# Side-chain replacements in an antibody Fv modelled against a YugN family protein

The target is a YugN family protein from Sporosarcina.

Target sequence: MDFINTGLEDISVTFPIAKEVAAKYDLVLAGQWDYERVTFDKKYTVAEGIYYLRVYAITPGGDIGSNDAVLEFITPQLGKHYYPHGVEYGEDEFYPPFVVNDCKKTIAAFVKDLQAVNLK

Starting Fv, with heavy chain (HC) and light chain (LC) each numbered sequentially: VH: QVQLQQSGPEVVKPGASVKMSCKASGYSITEVAMHWVRQKPGQGLDWIGYIDLKNALIDYDEKFKGKATLTSDTSTSTAYMELSSLRSEDTAVYYCARDGDYDKDEGGFHYWGQGTLVTVSS VL: DIVMTQSPDSLAVSLGERVTMNCKSSQSLFLSRYNKNALAWYQQKPGQSPKLLIYWASTRASGVPDRFSGSGSGTDFTLTISSVQAEDVAVYYCQQLELPLTFGGGTKLEIK

Here is the predicted structure of the unmutated complex.
Amino acid sequence: MDFINTGLEDISVTFPIAKEVAAKYDLVLAGQWDYERVTFDKKYTVAEGIYYLRVYAITPGGDIGSNDAVLEFITPQLGKHYYPHGVEYGEDEFYPPFVVNDCKKTIAAFVKDLQAVNLK
Amino acid sequence: QVQLQQSGPEVVKPGASVKMSCKASGYSITEVAMHWVRQKPGQGLDWIGYIDLKNALIDYDEKFKGKATLTSDTSTSTAYMELSSLRSEDTAVYYCARDGDYDKDEGGFHYWGQGTLVTVSS
Amino acid sequence: DIVMTQSPDSLAVSLGERVTMNCKSSQSLFLSRYNKNALAWYQQKPGQSPKLLIYWASTRASGVPDRFSGSGSGTDFTLTISSVQAEDVAVYYCQQLELPLTFGGGTKLEIK
């Protein structure tokens, strides 16, 4: 499930600021897996399974781990985790309504806080 | 042939940290997830967590959050686990294990490292 | 978390006997998306790393002798050794394969 028109794609902030603000909303760094991309995840453990709200960002001009890294966000997703190591994002997957609603609130609050420090 | 070669044994004092390695060969660590498993002396197997570079996922069993940190270095094909604030009850063998290859319809941990013994002793 | 319960805790048998051991999950392991049960069996001999025997509840891993078979579905699973050999002395673990991954407590197999 993609969350479009959130305002997140209009945001540019430094990596340390993004990480600090994300932590307020349980969006935790999924780890550094290359020098140009980062993912912030909110995990939902519910009766239907495990779901991730995934907030993606890129750094066109620098290393992700640097205090100078400037992040640009792309469309966030909600997906259901399936064994062995897949995440299903398709429209045919079941997403509990209360999870979807919390994702929308989380993204909206994240965007609102980042607007105060937006570099664009 | 897939092989997982782990770093040698560690003897440390309480409160220390240890970082162990798992060097992978015969496959790409960017395509198949790596898991970590603890086995205390004379006890069963405890899943610690995993790192999945293909899907950009890292997750931990609740009891290892804040204790274990999983990282990877793709340039050396090496996975790492750091354990912090070690106590005597953390004395165990720690395994890395490769997940099943989804593209080959595999499940379970098809390949295991030889284990790294960590001894926490006063 | 899915709790995995193995029984018996240990057993001792004569060479050539048929052995069964059980694994029960606190909830169904059936993955409807894949039409598979998310369960694996491992053998661990003394001083060795675990070795995968069975995955998807009934699929034998490469190089595993035909005397090992897995069966069951949903919440109840069985590992069978049709004719126990001396080299089968080990602890056997079941594992469920959804996050967080959990293992059973193990079944120790000994030869009389």
């Amino acid at each position: 499930m993609d969350f479009i028109n959130t305002g997140l794609e209009d945001i540019s902030v430094t990596f340390p600021i993004a990480k600090e603000v994300a932590a307020k909303y349980d969006l935790v760094l999924a780890g550094q897996w290359d020098y140009e991309r980062v993912t912030f995840d909110k995990k939902y453990t519910v009766a239907e399974g495990i779901y991730y709200l995934r907030v993606y960002a890129i750094t066109p001009g620098g290393d992700i781990g640097s205090n100078d890294a400037v992040l640009e966000f792309i469309t966030p997703q909600l997906g259901k985790h399936y064994y062995p190591h897949g995440v299903e994002y398709g429209e045919d997957e079941f997403y509990p309504p209360f999870v979807v609603n919390d994702c929308k609130k989380t993204i909206a609050a994240f965007v609102k806080d980042l607007q105060a420090v937006n570099l664009k | 042939q897939v092989q997982l070669q782990q770093s040698g044994p560690e003897v440390v004092k309480p409160g220390a940290s240890v970082k162990m390695s798992c060097k992978a060969s015969g496959y790409s660590i960017t395509e198949v997830a790596m898991h970590w498993v603890r086995q205390k002396p004379g006890q069963g197997l405890d899943w610690i967590g995993y790192i999945d570079l293909k899907n950009a996922l890292i997750d931990y069993d609740e009891k290892f959050k804040g204790k274990a940190t999983l990282t990877s270095d793709t340039s050396t094909s090496t996975a790492y686990m750091e354990l912090s604030s070690l106590r005597s009850e953390d004395t165990a063998v720690y395994y890395c294990a490769r997940d099943g290859d989804y593209d080959k319809d595999e499940g379970g941990f098809h390949y295991w490292g030889q284990g790294t013994l960590v001894t926490v002793s006063s | 978390d899915i709790v995995m319960t193995q029984s018996p805790d240990s057993l001792a048998v004569s060479l050539g006997e048929r052995v069964t051991m059980n694994c029960k999950s606190s909830q169904s392991l059936f993955l409807s998306r894949y039409n598979k049960n998310a369960l694996a069996w491992y053998q661990q001999k003394p001083g060795q790393s675990p070795k995968l025997l069975i995955y998807w509840a009934s699929t034998r891993a490469s190089g595993v002798p035909d005397r090992f078979s897995g069966s069951g579905s949903g919440t109840d699973f069985t590992l069978t050794i049709s004719s126990v050999q001396a080299e089968d002395v080990a602890v056997y673990y079941c594992q469920q394969l959804e996050l967080p991954l959990t293992f059973g407590g193990g079944t120790k197999l000994e030869i009389k």

All structures and effects on binding described here come from computation, not experiment.

## CDR-H2 and CDR-L3

Relative to the starting design, the first incumbent, HC L57M seems to disfavor complex formation in the model. The CDR-H2 leucine packs against Y52 on a target strand, whereas the methionine mutant cannot be placed with confidence. Both side chains are hydrophobic, so the site may prefer a compact, branched shape to a flexible chain. The incumbent is unchanged.

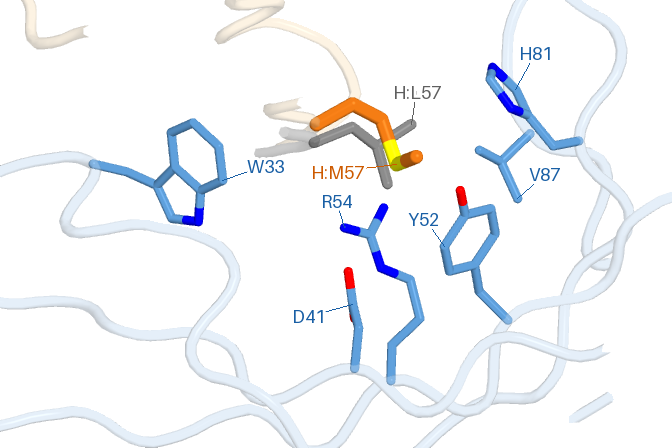
HC L57M, with the old side chain in gray, the new one in orange, and target residues including Y52, R54 and V87 in blue. The close-ups each come from a single predicted structure, whose polar contacts are dashed; a bond that most other predictions lack is treated as absent in the text.

The LC P100E mutant's affinity is estimated to be higher than the incumbent's. The CDR-L3 proline has no consistent contact with the target, but glutamate forms a salt bridge with target K43, a lysine that also pairs with HC D59 in the starting design. Alongside this, LC L99 gains packing on target G49 and HC Y102 loses its packing on target P84. The added charge pair is the likeliest source of the gain, and this mutant becomes the incumbent.

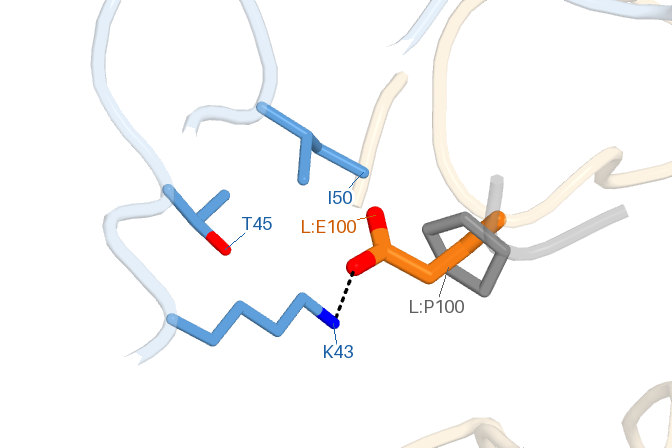
LC P100E near target K43, T45 and I50.

## CDR-H2 and CDR-L1

Set against the incumbent, the HC Y50K/LC R33F mutant is predicted to bind far more weakly. In the incumbent, HC Y50 only grazes target Y52 and H81, while LC R33 lies against target Y82 and forms salt bridges with E88, D92 and E93. The mutant has no reliable bound structure. Phenylalanine cannot make those salt bridges, and lysine may be poorly accommodated near the target's aromatic rings, but the two effects cannot be separated. Neither replacement is kept.

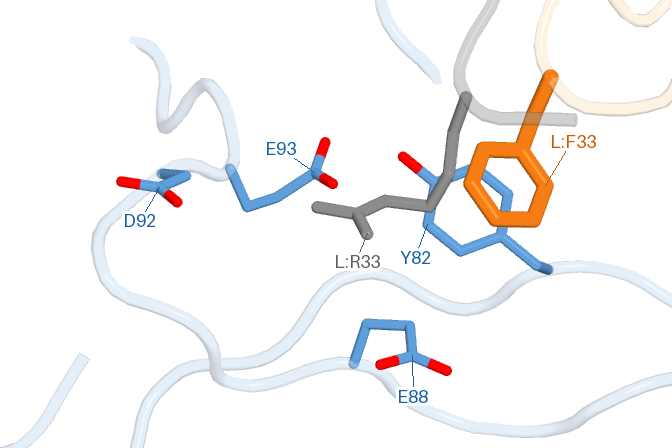
LC R33F with target Y82, E88, D92 and E93.

In the HC L53H mutant, the Fv's modelled hold on the target is weaker. This CDR-H2 leucine has no lasting contact with the target, and histidine in its place packs on target loop residue W33. The added contact does not explain the loss. The incumbent keeps its leucine.

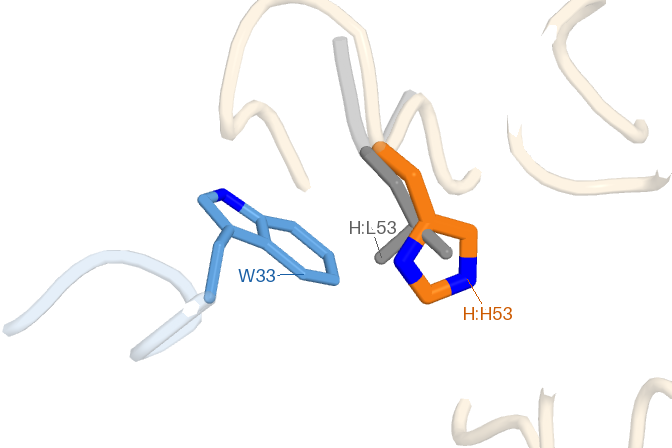
HC L53H beside target W33.

HC L57A/LC Y34K is predicted to be highly unfavorable for binding. In the incumbent, HC L57 rests on target Y52 and R54, and LC Y34 on target Y82 and H85. The mutant's placement is uncertain, so its contacts cannot be read. Alanine shortens a hydrophobic side chain and lysine puts a charge in place of an aromatic ring, so lost packing at either site could be responsible. The pair is dropped.

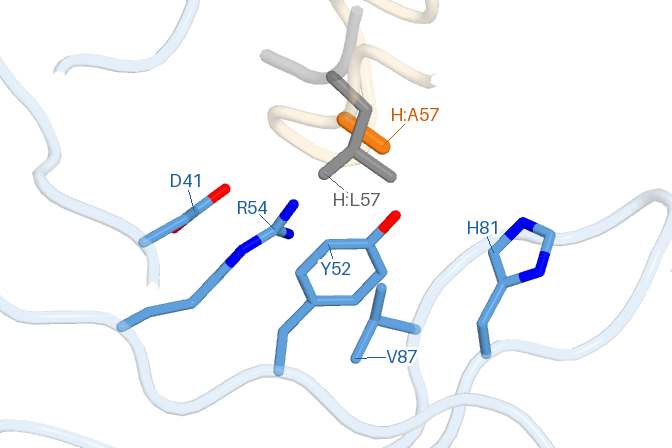
HC L57A with target residues including Y52, R54 and V87.

## HC N55 and nearby loops

As far as predicted binding goes, HC N55D/LC L99M is about neutral. HC position 55 hydrogen-bonds to target R54 through its backbone, which aspartate does just as asparagine does. Methionine at LC 99 likewise preserves the leucine's packing on target G49 and I50. LC E100 picks up a hydrogen bond to target T45, with no evident net benefit. These conservative replacements appear to be tolerated together, but the incumbent stands.

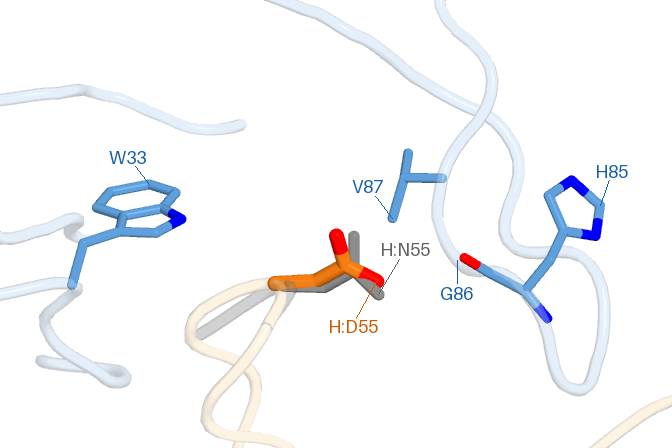
HC N55D near target W33, H85, G86 and V87.

Compared with the incumbent, HC N55Q seems to disfavor complex formation in the model. Glutamine retains the backbone hydrogen bond to target R54 and adds packing on target G86, so no lost contact accounts for the result. Since aspartate is tolerated in the preceding pair, the position may suit a short side chain, with the extra methylene of glutamine imposing a cost. Asparagine stays.

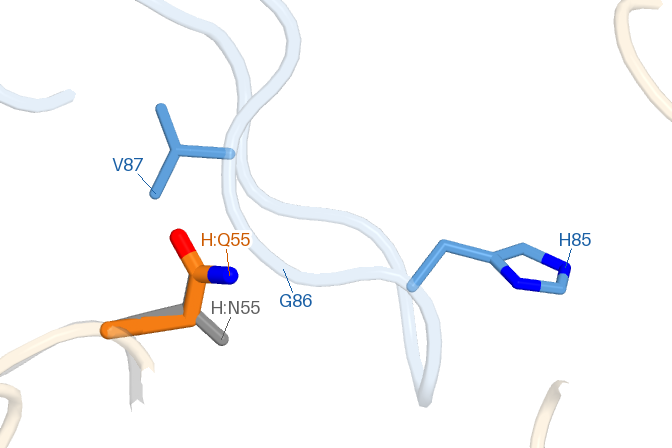
HC N55Q near target H85, G86 and V87.

For the HC I51Y/LC R33Y mutant, estimated affinity is higher than the incumbent's. HC I51 makes no regular target contact, whereas tyrosine there packs on target G31 and hydrogen-bonds to the backbone of Q32. At LC 33, tyrosine keeps the packing on target Y82 but gives up the arginine's salt bridges with E88, D92 and E93.

Other contacts shift as well. The HC K54 backbone now hydrogen-bonds to target W33, and HC Y102 again packs on target P84. LC Y34 trades its packing on target Y82 and H85 for a hydrogen bond to the Y83 backbone, and LC L99 leaves target G49. Neither tyrosine can be credited alone, but the arginine's salt bridges appear dispensable in this combination. Both replacements enter the incumbent.

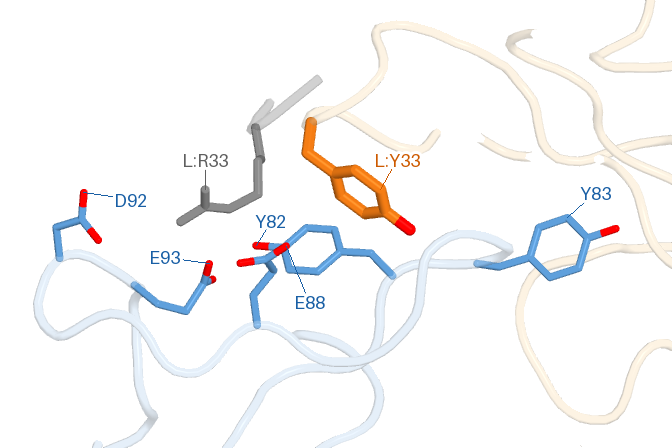
LC R33Y with target Y82, Y83, E88, D92 and E93.

## The loops around target Y83 and P84

Between the HC E106Q mutant and the incumbent, the mutant is the weaker predicted binder. Glutamate and glutamine at this CDR-H3 position both make only glancing contact with target P84, so the contacts offer no explanation. The negative charge may act at longer range or help to shape the loop. The glutamate is retained.

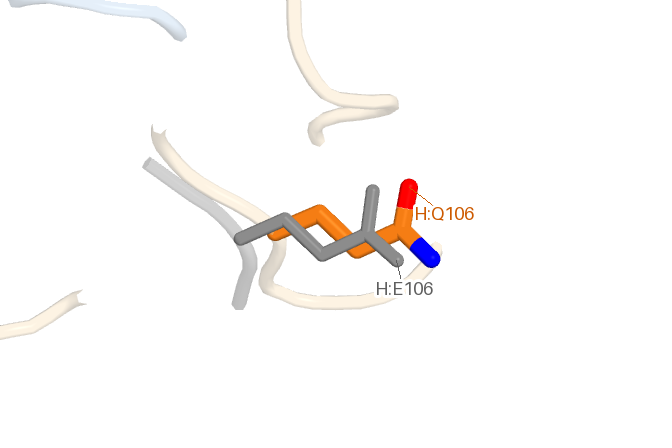
HC E106Q, with no target residue close enough to be drawn.

With LC L97E, the modelled hold on the target is much weaker. The CDR-L3 leucine packs against target Y83, and the glutamate mutant yields no dependable pose. A carboxylate is probably a poor substitute for a nonpolar surface against this ring, since it would shed water without an obvious charged partner. The replacement is rejected.

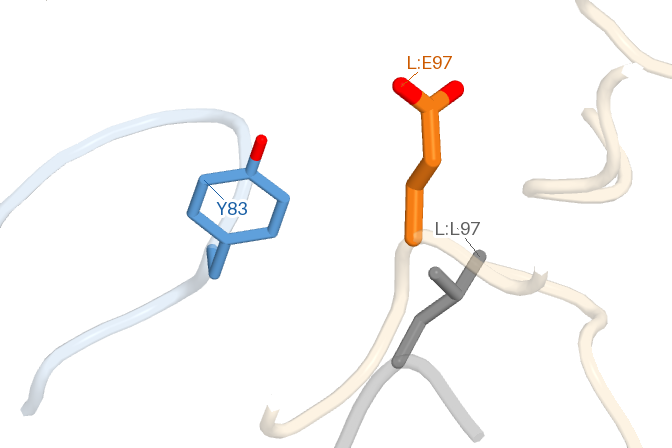
LC L97E beside target Y83.

LC Y34L/L97F is computed to be unfavorable for binding. LC Y34 both packs on target Y83 and hydrogen-bonds to its backbone, while leucine, which has no hydroxyl, merely brushes Y83 and P84. Phenylalanine at LC 97 still packs on Y83, and LC Y33 takes up a hydrogen bond to that residue's backbone. However, LC W56 loses its packing on target P84, and LC L101 its packing on Y83. The fit around this target loop seems to loosen, through either replacement or both, and the incumbent remains.

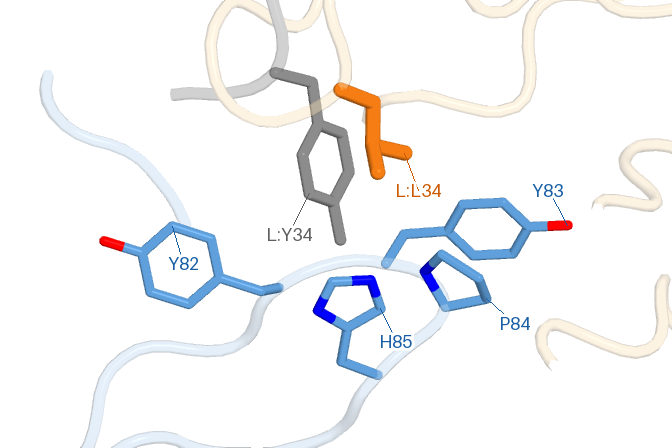
LC Y34L with target Y82, Y83, P84 and H85.

For binding the target, HC G108N is expected to be severely detrimental. The backbone of this CDR-H3 glycine hydrogen-bonds to target Y83, and with asparagine the complex cannot be modelled confidently. A side chain here may crowd Y83 or disfavor a backbone conformation that glycine adopts easily. Glycine is kept.

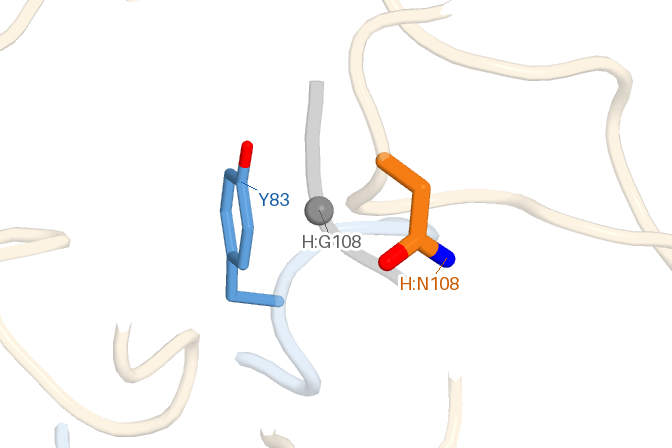
HC G108N beside target Y83.

## CDR-H2 at target W33 and CDR-L3 at target Y83

Relative to the incumbent, which now carries HC I51Y/LC R33Y, HC L53H seems to favor complex formation in the model. The leucine makes only marginal contact with target Q32 and W33, while histidine packs on W33 and hydrogen-bonds to its backbone. That bond is absent from the earlier HC L53H mutant, which has a weaker predicted affinity than its own parent. The intervening replacements, perhaps the nearby HC Y51, may position the loop so that the imidazole can reach the target backbone. This mutant becomes the incumbent.

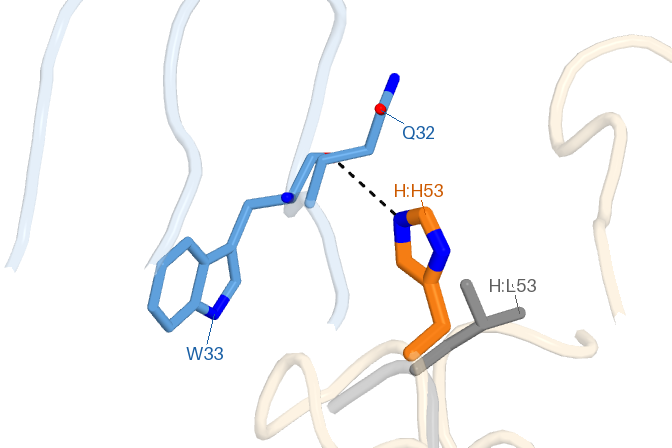
HC L53H with target Q32 and W33.

The LC L97N mutant's affinity is estimated to be far below the incumbent's. Asparagine scarcely reaches target Y83, on which leucine packs. HC H53 exchanges its contacts with target W33 for a hydrogen bond to the Q32 backbone, and HC N55 loses its bond to the backbone of target H85. New packing of HC H35 on target Y83 and HC L57 on target H81 does not appear to compensate. Together with LC L97E, this suggests that the position needs a hydrophobic side chain and that even an uncharged polar one is costly. The leucine stays.

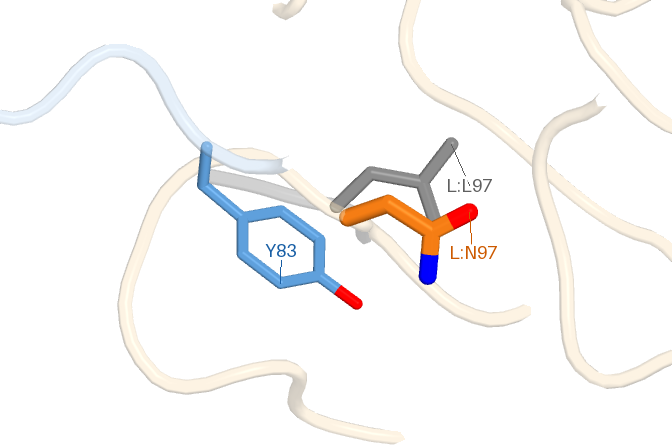
LC L97N beside target Y83.

## The resulting interface

The best design overall carries HC I51Y/L53H and LC R33Y/P100E. It is predicted to bind far better than the starting Fv, and its interface is modelled with confidence.

Final sequence: VH: QVQLQQSGPEVVKPGASVKMSCKASGYSITEVAMHWVRQKPGQGLDWIGYYDHKNALIDYDEKFKGKATLTSDTSTSTAYMELSSLRSEDTAVYYCARDGDYDKDEGGFHYWGQGTLVTVSS VL: DIVMTQSPDSLAVSLGERVTMNCKSSQSLFLSYYNKNALAWYQQKPGQSPKLLIYWASTRASGVPDRFSGSGSGTDFTLTISSVQAEDVAVYYCQQLELELTFGGGTKLEIK

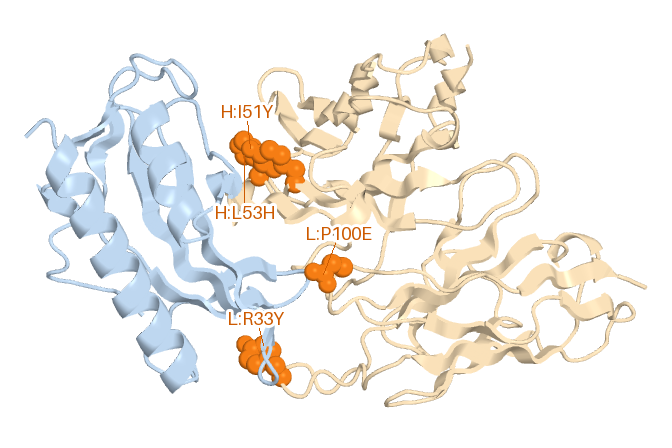
The final complex, with the target in pale blue, the Fv in pale orange, and side chains that differ from the start as orange spheres.

The predictions favor a close, largely nonpolar enclosure of target Y83. LC Y34, W56, L97 and L101 pack against it, while LC Y34, HC D99 and the HC G108 backbone supply hydrogen bonds. Leucine at LC 97 and glycine at HC 108 are the clearest preferences. On either side, aromatic residues cover the rest of this stretch, with LC Y33 on target Y82 and HC Y102 on target P84 and H85.

Along target G31 to W33, the models favor rings that can also hydrogen-bond to the backbone: tyrosine at HC 51, tested only together with LC R33Y, and histidine at HC 53, which helps only with that pair present. They also favor a short polar residue at HC 55, leucine at HC 57 against target Y52, R54 and V87, and acidic residues at HC 59 and LC 100 facing target K43.

By the same predictions, a design should avoid polar or charged residues at LC 97, added bulk at HC 108, a longer side chain at HC 55, methionine at HC 57 and glutamine in place of HC E106. Replacing LC Y34 also warrants caution, although it is tested only in pairs.